User: The target is 6,7-dimethyl-8-ribityllumazine synthase from Pseudomonadota.

Target sequence: MAHVLIVEARFYSHLNDMLLDGVRSALDAEGHSHETVTVPGALEVPAAIALAADSGRFDAYVALGVVIRGETYHFEVVSNESARGIMALTLDGLAIGNGILTVENEEQALARADKTRKDKGGEAAKAALAMLALKEQFGIG

Starting minibinder: GMEELTEEDKEEAKEWAAKNKFDDDADNLKVVMGYKKKGKDGNWYAAFELYNKDDDDYYWVPAQKLDFSR

Modelled complex:
Amino acid sequence: MAHVLIVEARFYSHLNDMLLDGVRSALDAEGHSHETVTVPGALEVPAAIALAADSGRFDAYVALGVVIRGETYHFEVVSNESARGIMALTLDGLAIGNGILTVENEEQALARADKTRKDKGGEAAKAALAMLALKEQFGIG
Amino acid sequence: GMEELTEEDKEEAKEWAAKNKFDDDADNLKVVMGYKKKGKDGNWYAAFELYNKDDDDYYWVPAQKLDFSR
Repeated sequence: MAHVLIVEARFYSHLNDMLLDGVRSALDAEGHSHETVTVPGALEVPAAIALAADSGRFDAYVALGVVIRGETYHFEVVSNESARGIMALTLDGLAIGNGILTVENEEQALARADKTRKDKGGEAAKAALAMLALKEQFGIG
Repeated sequence: GMEELTEEDKEEAKEWAAKNKFDDDADNLKVVMGYKKKGKDGNWYAAFELYNKDDDDYYWVPAQKLDFSR
């Protein structure tokens, strides 16, 4: 049994609710406990995970958010820099599943957030748990 | 210490994923972005994002020990 922190950015709240349902369903099915915190945006997710890791309260992490390419210019910056931040943390030994969707439109986001379809929330939860198990097996760092 | 994957590193990462994650042809995969870091044990570890052409979808690969070409 693990205690998992879900760190979410909620710019598209209805899509994020779907992702959360998928994450929580996957964690609950395996008997894991969880907490959820909300941050202003996807760029803040890596820092929030790092702060939470310093607390020693959590075994694994799931990052959630939805980034849709729109007219507002910053899609590539938000997508690439949030992913880079999460990659840095997992390379430092944190067990993280990345469920931040980076898509071209809402249709793509709906397909991926729906736990009866692509279920990227559930996939992220499973990835976080798999990394936690590997950390124990490998003794990394 | 975190470095971007080189193009040669990306080839190694997609070969690994084709064999170990998807049981698929490496030509169906593309490493979108990724980073590597040398662990305390002296081995290289990589984290990267893959696109699978057959699925038309993206996949997260968290820190994985890989033997990069030298």

Advisor: All structures and binding changes here are computed predictions for each variant, not measurements.

User: Say what changing binder Met33 to Gln does to the interaction.

Advisor: Nothing notable; the predicted interaction holds, and the starting design remains the parent. Met33, on the first strand, lies against target Ala83, Arg84 and Met87. Gln keeps only Met87, suggesting the other contacts are dispensable here.

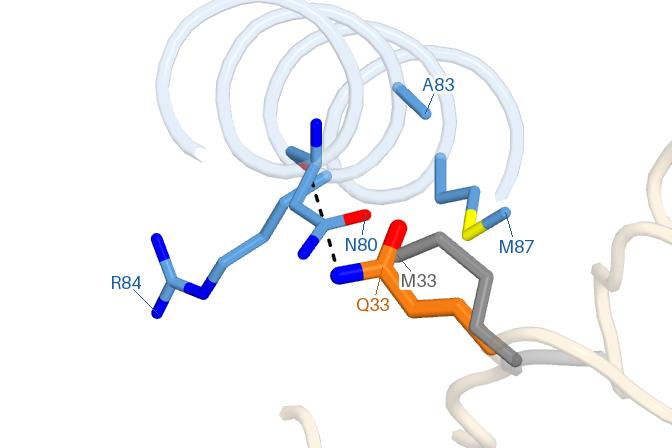
Met33 to Gln, with the old side chain gray, the new one orange, and target Asn80, Ala83, Arg84 and Met87 blue. Each close-up shows one of several predicted models, with close polar atoms joined by dashes; the text follows the consensus of the predictions, so the two can differ.

User: Should I expect Ala63 to Leu to leave binding intact, or change it?

Advisor: Expect a change for the worse, so the parent stays. This loop alanine touches target Leu91, and its backbone hydrogen-bonds to target Thr90. The mutant cannot be placed confidently, perhaps because leucine is too bulky for so close an approach.

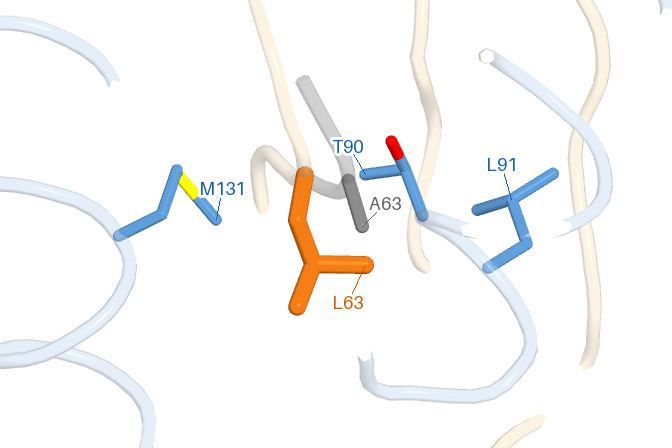
Ala63 to Leu, with target Thr90, Leu91 and Met131.

User: Is this binder improved by Trp60 to Tyr?

Advisor: It appears not; predicted binding is about the same, and Trp stays. From the third strand, Trp60 contacts target Ile86, Met87, Thr90 and Asn98 and hydrogen-bonds to the Ile96 backbone. Tyr retains Ile86, Met87 and Asn98 and bonds to Thr90 instead, so a smaller aromatic ring seems sufficient.

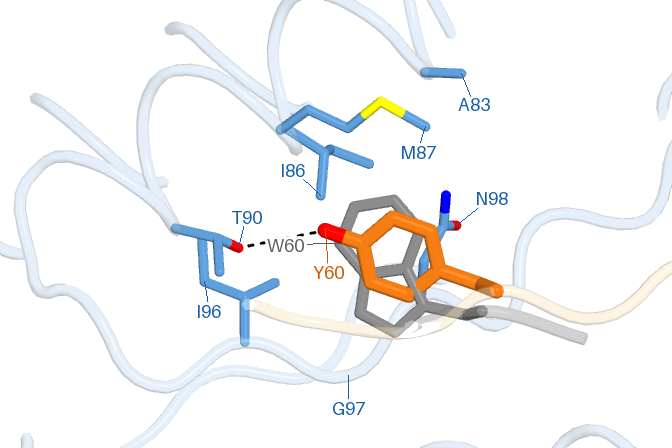
Trp60 to Tyr, with target Ile86, Met87, Thr90, Ile96 and Asn98.

User: Is Ala63 to Glu a gain or a loss?

Advisor: Seemingly a large loss in predicted binding, so Ala stays. Where alanine meets target Thr90 and Leu91, glutamate yields no reliable binding arrangement. It probably adds to the crowding the cost of burying a charge beside a leucine.

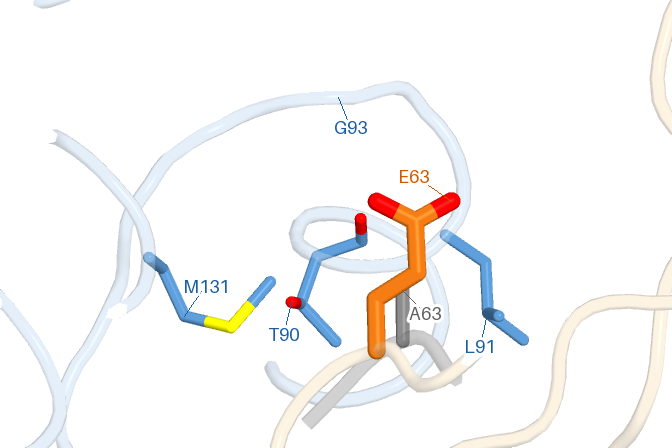
Ala63 to Glu, with target Thr90, Leu91, Gly93 and Met131.

User: Is it true that Tyr35 to Glu would leave binding unaffected?

Advisor: Yes, essentially unaffected in the prediction, and the parent keeps Tyr. Both side chains reach from the first strand to target Arg84 and Met87. Glu35 adds a salt bridge to Arg84, as does binder Glu4, while binder Tyr59 and Ala63 gain contacts with target Glu123 and Thr90, respectively. These may offset losing the ring.

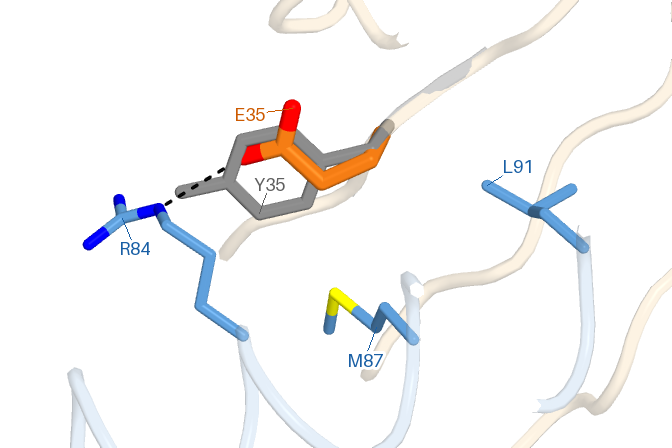
Tyr35 to Glu, with target Arg84, Met87 and Leu91.

User: Quick check on Tyr35 to Arg: gain, loss, or wash?

Advisor: A predicted loss, so Tyr stays. Tyrosine rests against target Arg84 and Met87, whereas the mutant has no dependable placement. Since glutamate is tolerated, repulsion from Arg84 is a plausible cause.

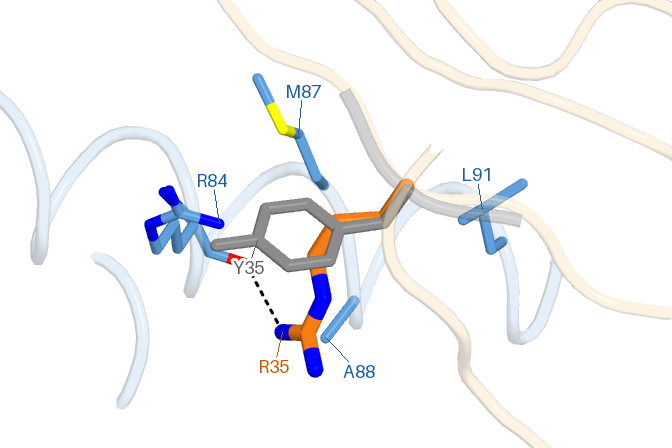
Tyr35 to Arg, with target Arg84, Met87, Ala88 and Leu91.

User: What does Ala47 to Trp do to the interaction?

Advisor: It greatly loosens the modelled interaction and is dropped. Ala47, on the second strand, nestles against target Met87 and Leu91. With tryptophan the docking becomes uncertain, probably because the large ring holds the surfaces apart.

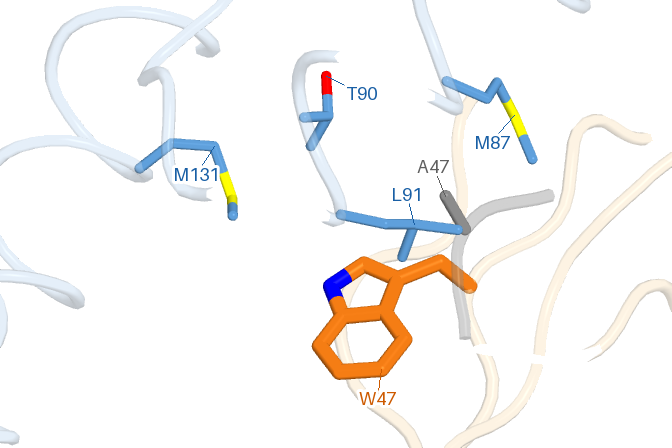
Ala47 to Trp, with target Met87, Thr90, Leu91 and Met131.

User: Should Glu49 to Met leave binding intact, or change it?

Advisor: Expect a change for the better; this mutant becomes the parent. On the second strand, Glu49 only grazes target Met87, and Met grazes both Met87 and Asn98. Such faint contacts explain little, though removing a charge beside a hydrophobic patch may help.

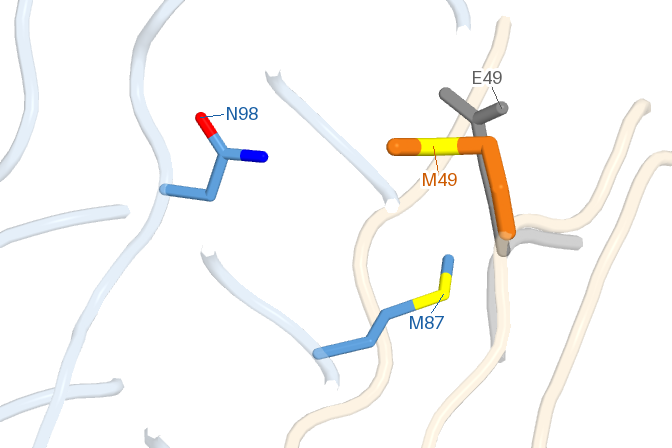
Glu49 to Met, with target Met87 and Asn98.

User: Is the new parent improved by Trp60 to Phe?

Advisor: It appears so; predicted binding rises, and Phe is carried forward. It keeps target Ile86, Met87 and Asn98, giving up Thr90, Gly97 and the Ile96 hydrogen bond. Elsewhere, binder Lys40 and Asp41 gain hydrogen bonds to the backbone of target Gly139. A compact ring without tyrosine's hydroxyl may let the binder settle better, although Tyr was tried on an earlier parent.

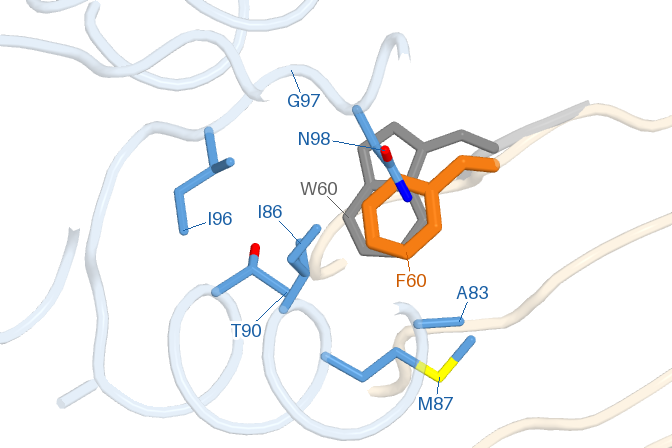
Trp60 to Phe, with target Ile86, Met87, Thr90, Ile96 and Asn98.

User: Is Leu50 to Ile together with Asp67 to Lys a gain or a loss?

Advisor: Seemingly a gain in predicted binding, and both join the parent. Neither position 50, on the second strand, nor 67, in a loop, contacts the target consistently before or after. New hydrogen bonds reach the target's backbone, from binder Lys40 to Ile140 and from binder Asp41 and Tyr45 to Gly139. The effect looks indirect, and neither substitution can be credited alone.

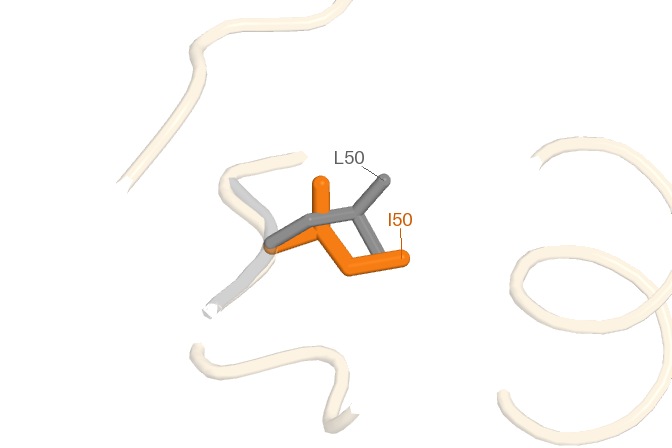
Leu50 to Ile, with no target residue near enough to draw.

User: Would Gly39 to Ser with Tyr59 to Pro leave binding unaffected?

Advisor: No, predicted binding drops sharply, and neither is kept. Gly39 brushes target Gly139 and Ile140, and Tyr59 brushes target Lys120; neither replacement holds a lasting contact. Binder Met49 settles against target Met87, but binder Lys40 loses its hold on target Gly139, Ile140 and Gly141. Serine may restrict the first strand's backbone, or proline may disrupt the third strand; their effects cannot be separated.

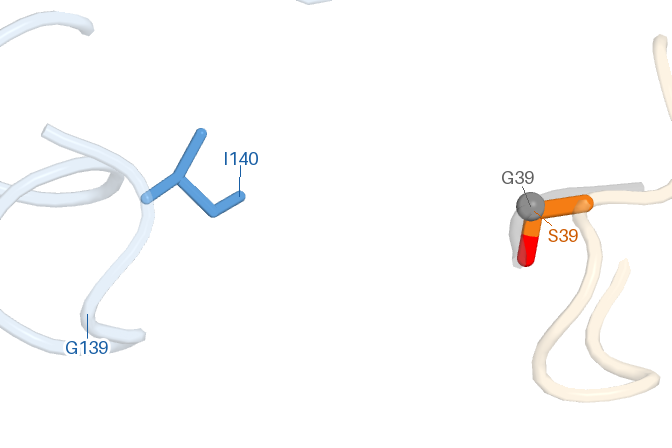
Gly39 to Ser, with target Gly139 and Ile140.

User: Lys65 to Pro: gain, loss, or wash?

Advisor: A computed loss, so Lys stays. This loop residue's light touch on target Phe138 disappears, and binder Lys40 again lets go of target Gly139, Ile140 and Gly141. Proline's rigidity may shift how the binder meets that C-terminal tail.

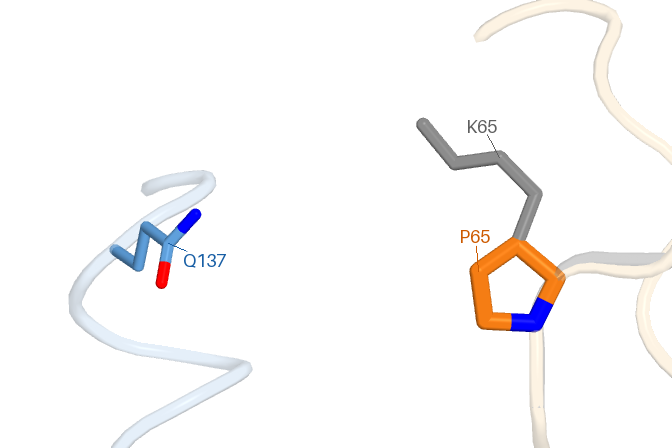
Lys65 to Pro, with target Gln137.

User: Say what Met33 to Gln does on the current parent.

Advisor: Again nothing notable; the modelled interaction holds, and Met stays. Gln keeps target Met87 and trades Ala83 and Arg84 for contact with Asn80, including a hydrogen bond to its backbone, apparently an even exchange.

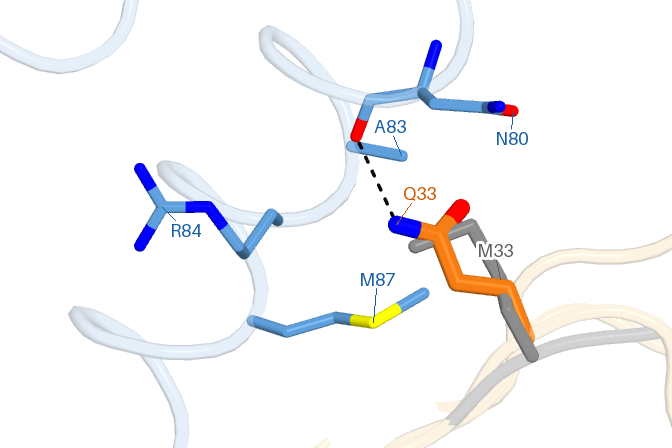
Met33 to Gln, with target Asn80, Ala83, Arg84 and Met87.

User: Should I expect Met33 to His to leave binding intact, or change it?

Advisor: Expect it to worsen, so the parent stands. His keeps target Met87 but loses Ala83 and Arg84. Binder Met49 gains contact with Met87, while binder Lys40 and Asp41 lose backbone bonds to target Ile140 and Gly139, respectively. Gln sheds the same local contacts without penalty, so the stiffer ring may be what unsettles the fit.

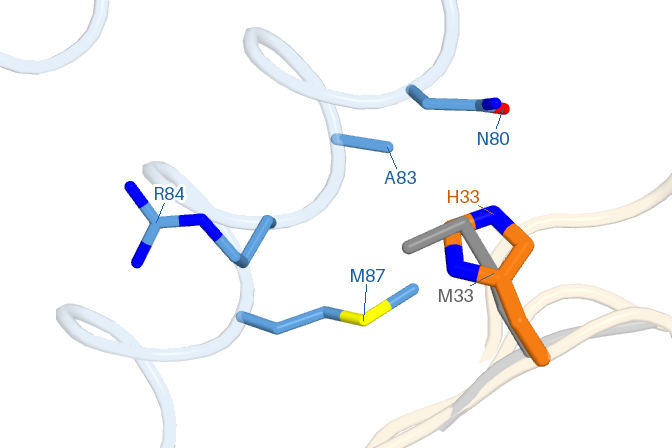
Met33 to His, with target Asn80, Ala83, Arg84 and Met87.

User: Is the binder improved by Tyr35 to Gln?

Advisor: It appears not; predicted binding worsens, and Tyr remains. Gln holds target Met87 but not Arg84. Binder Glu4 gains a salt bridge to Arg84, yet binder Met2, Met33 and Lys40 lose their links to target Arg84, Ala83 and Ile140, respectively. Position 35 seems to need to engage Arg84, through either a ring or a negative charge.

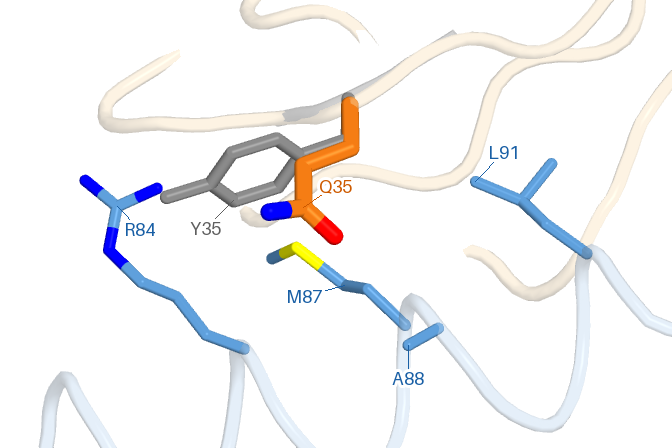
Tyr35 to Gln, with target Arg84, Met87, Ala88 and Leu91.

User: Is Gly39 to Asp with Phe60 to Ile a gain or a loss?

Advisor: Seemingly a large loss in computed binding, and neither is kept. Asp39 lacks glycine's light contact with target Gly139 and Ile140, while Ile60 retains target Ile86 and Asn98 but swaps Met87 for Ala83. Binder Met2, Met33 and Lys40 also lose links to target Arg84, Ala83 and Gly139, respectively. Either substitution, or both, could be responsible.

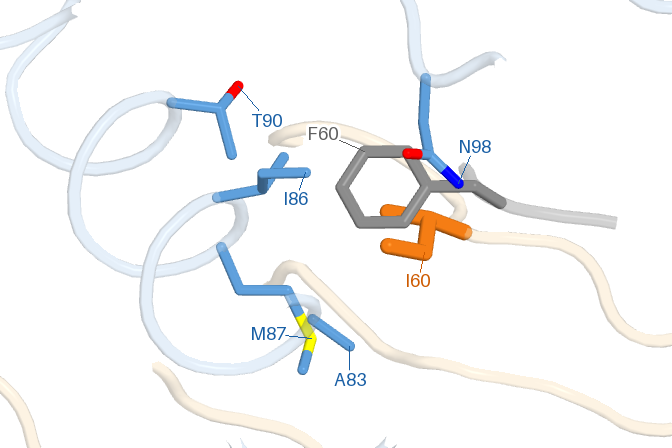
Phe60 to Ile, with target Ala83, Ile86, Met87, Thr90 and Asn98.

User: Which design comes out best?

Advisor: The one carrying Glu49 to Met, Leu50 to Ile, Trp60 to Phe and Asp67 to Lys. It is predicted to bind far better than the start, with a confidently modelled interface.

Final sequence: GMEELTEEDKEEAKEWAAKNKFDDDADNLKVVMGYKKKGKDGNWYAAFMIYNKDDDDYYFVPAQKLKFSR

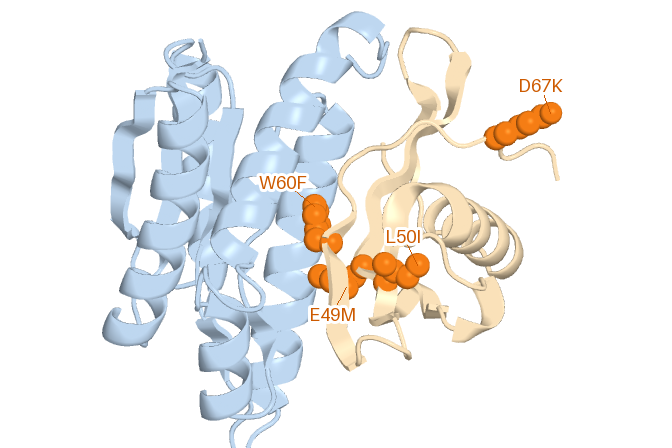
The final complex, with the target pale blue, the binder pale orange and the substituted side chains as orange spheres.

User: What does this target want from a binder?

Advisor: The predictions favor a snug, largely hydrophobic face against the target helix bearing Ile86, Met87 and Leu91. That means an aromatic at binder position 60, preferably Phe, small alanines at 47 and 63, and Met rather than Glu at 49. Position 33 accepts flexible Met or Gln, and 35 suits Tyr or Glu beside target Arg84. Binder Met2 and Pro62 add nonpolar contacts, while binder Lys37 pairs with target Asp92 and binder Asp57 with target Arg112 and Lys120, though these positions are untested.

The predictions also favor hydrogen bonds from binder Lys40, Asp41 and Tyr45 to the backbone of the target's tail, which can come and go with substitutions elsewhere. They disfavor bulk at 47, bulk or negative charge at 63, His at 33, Arg or Gln at 35, and Pro at 65. Keeping Gly39 and avoiding Pro59 and Ile60 looks prudent, although that evidence comes only from paired substitutions.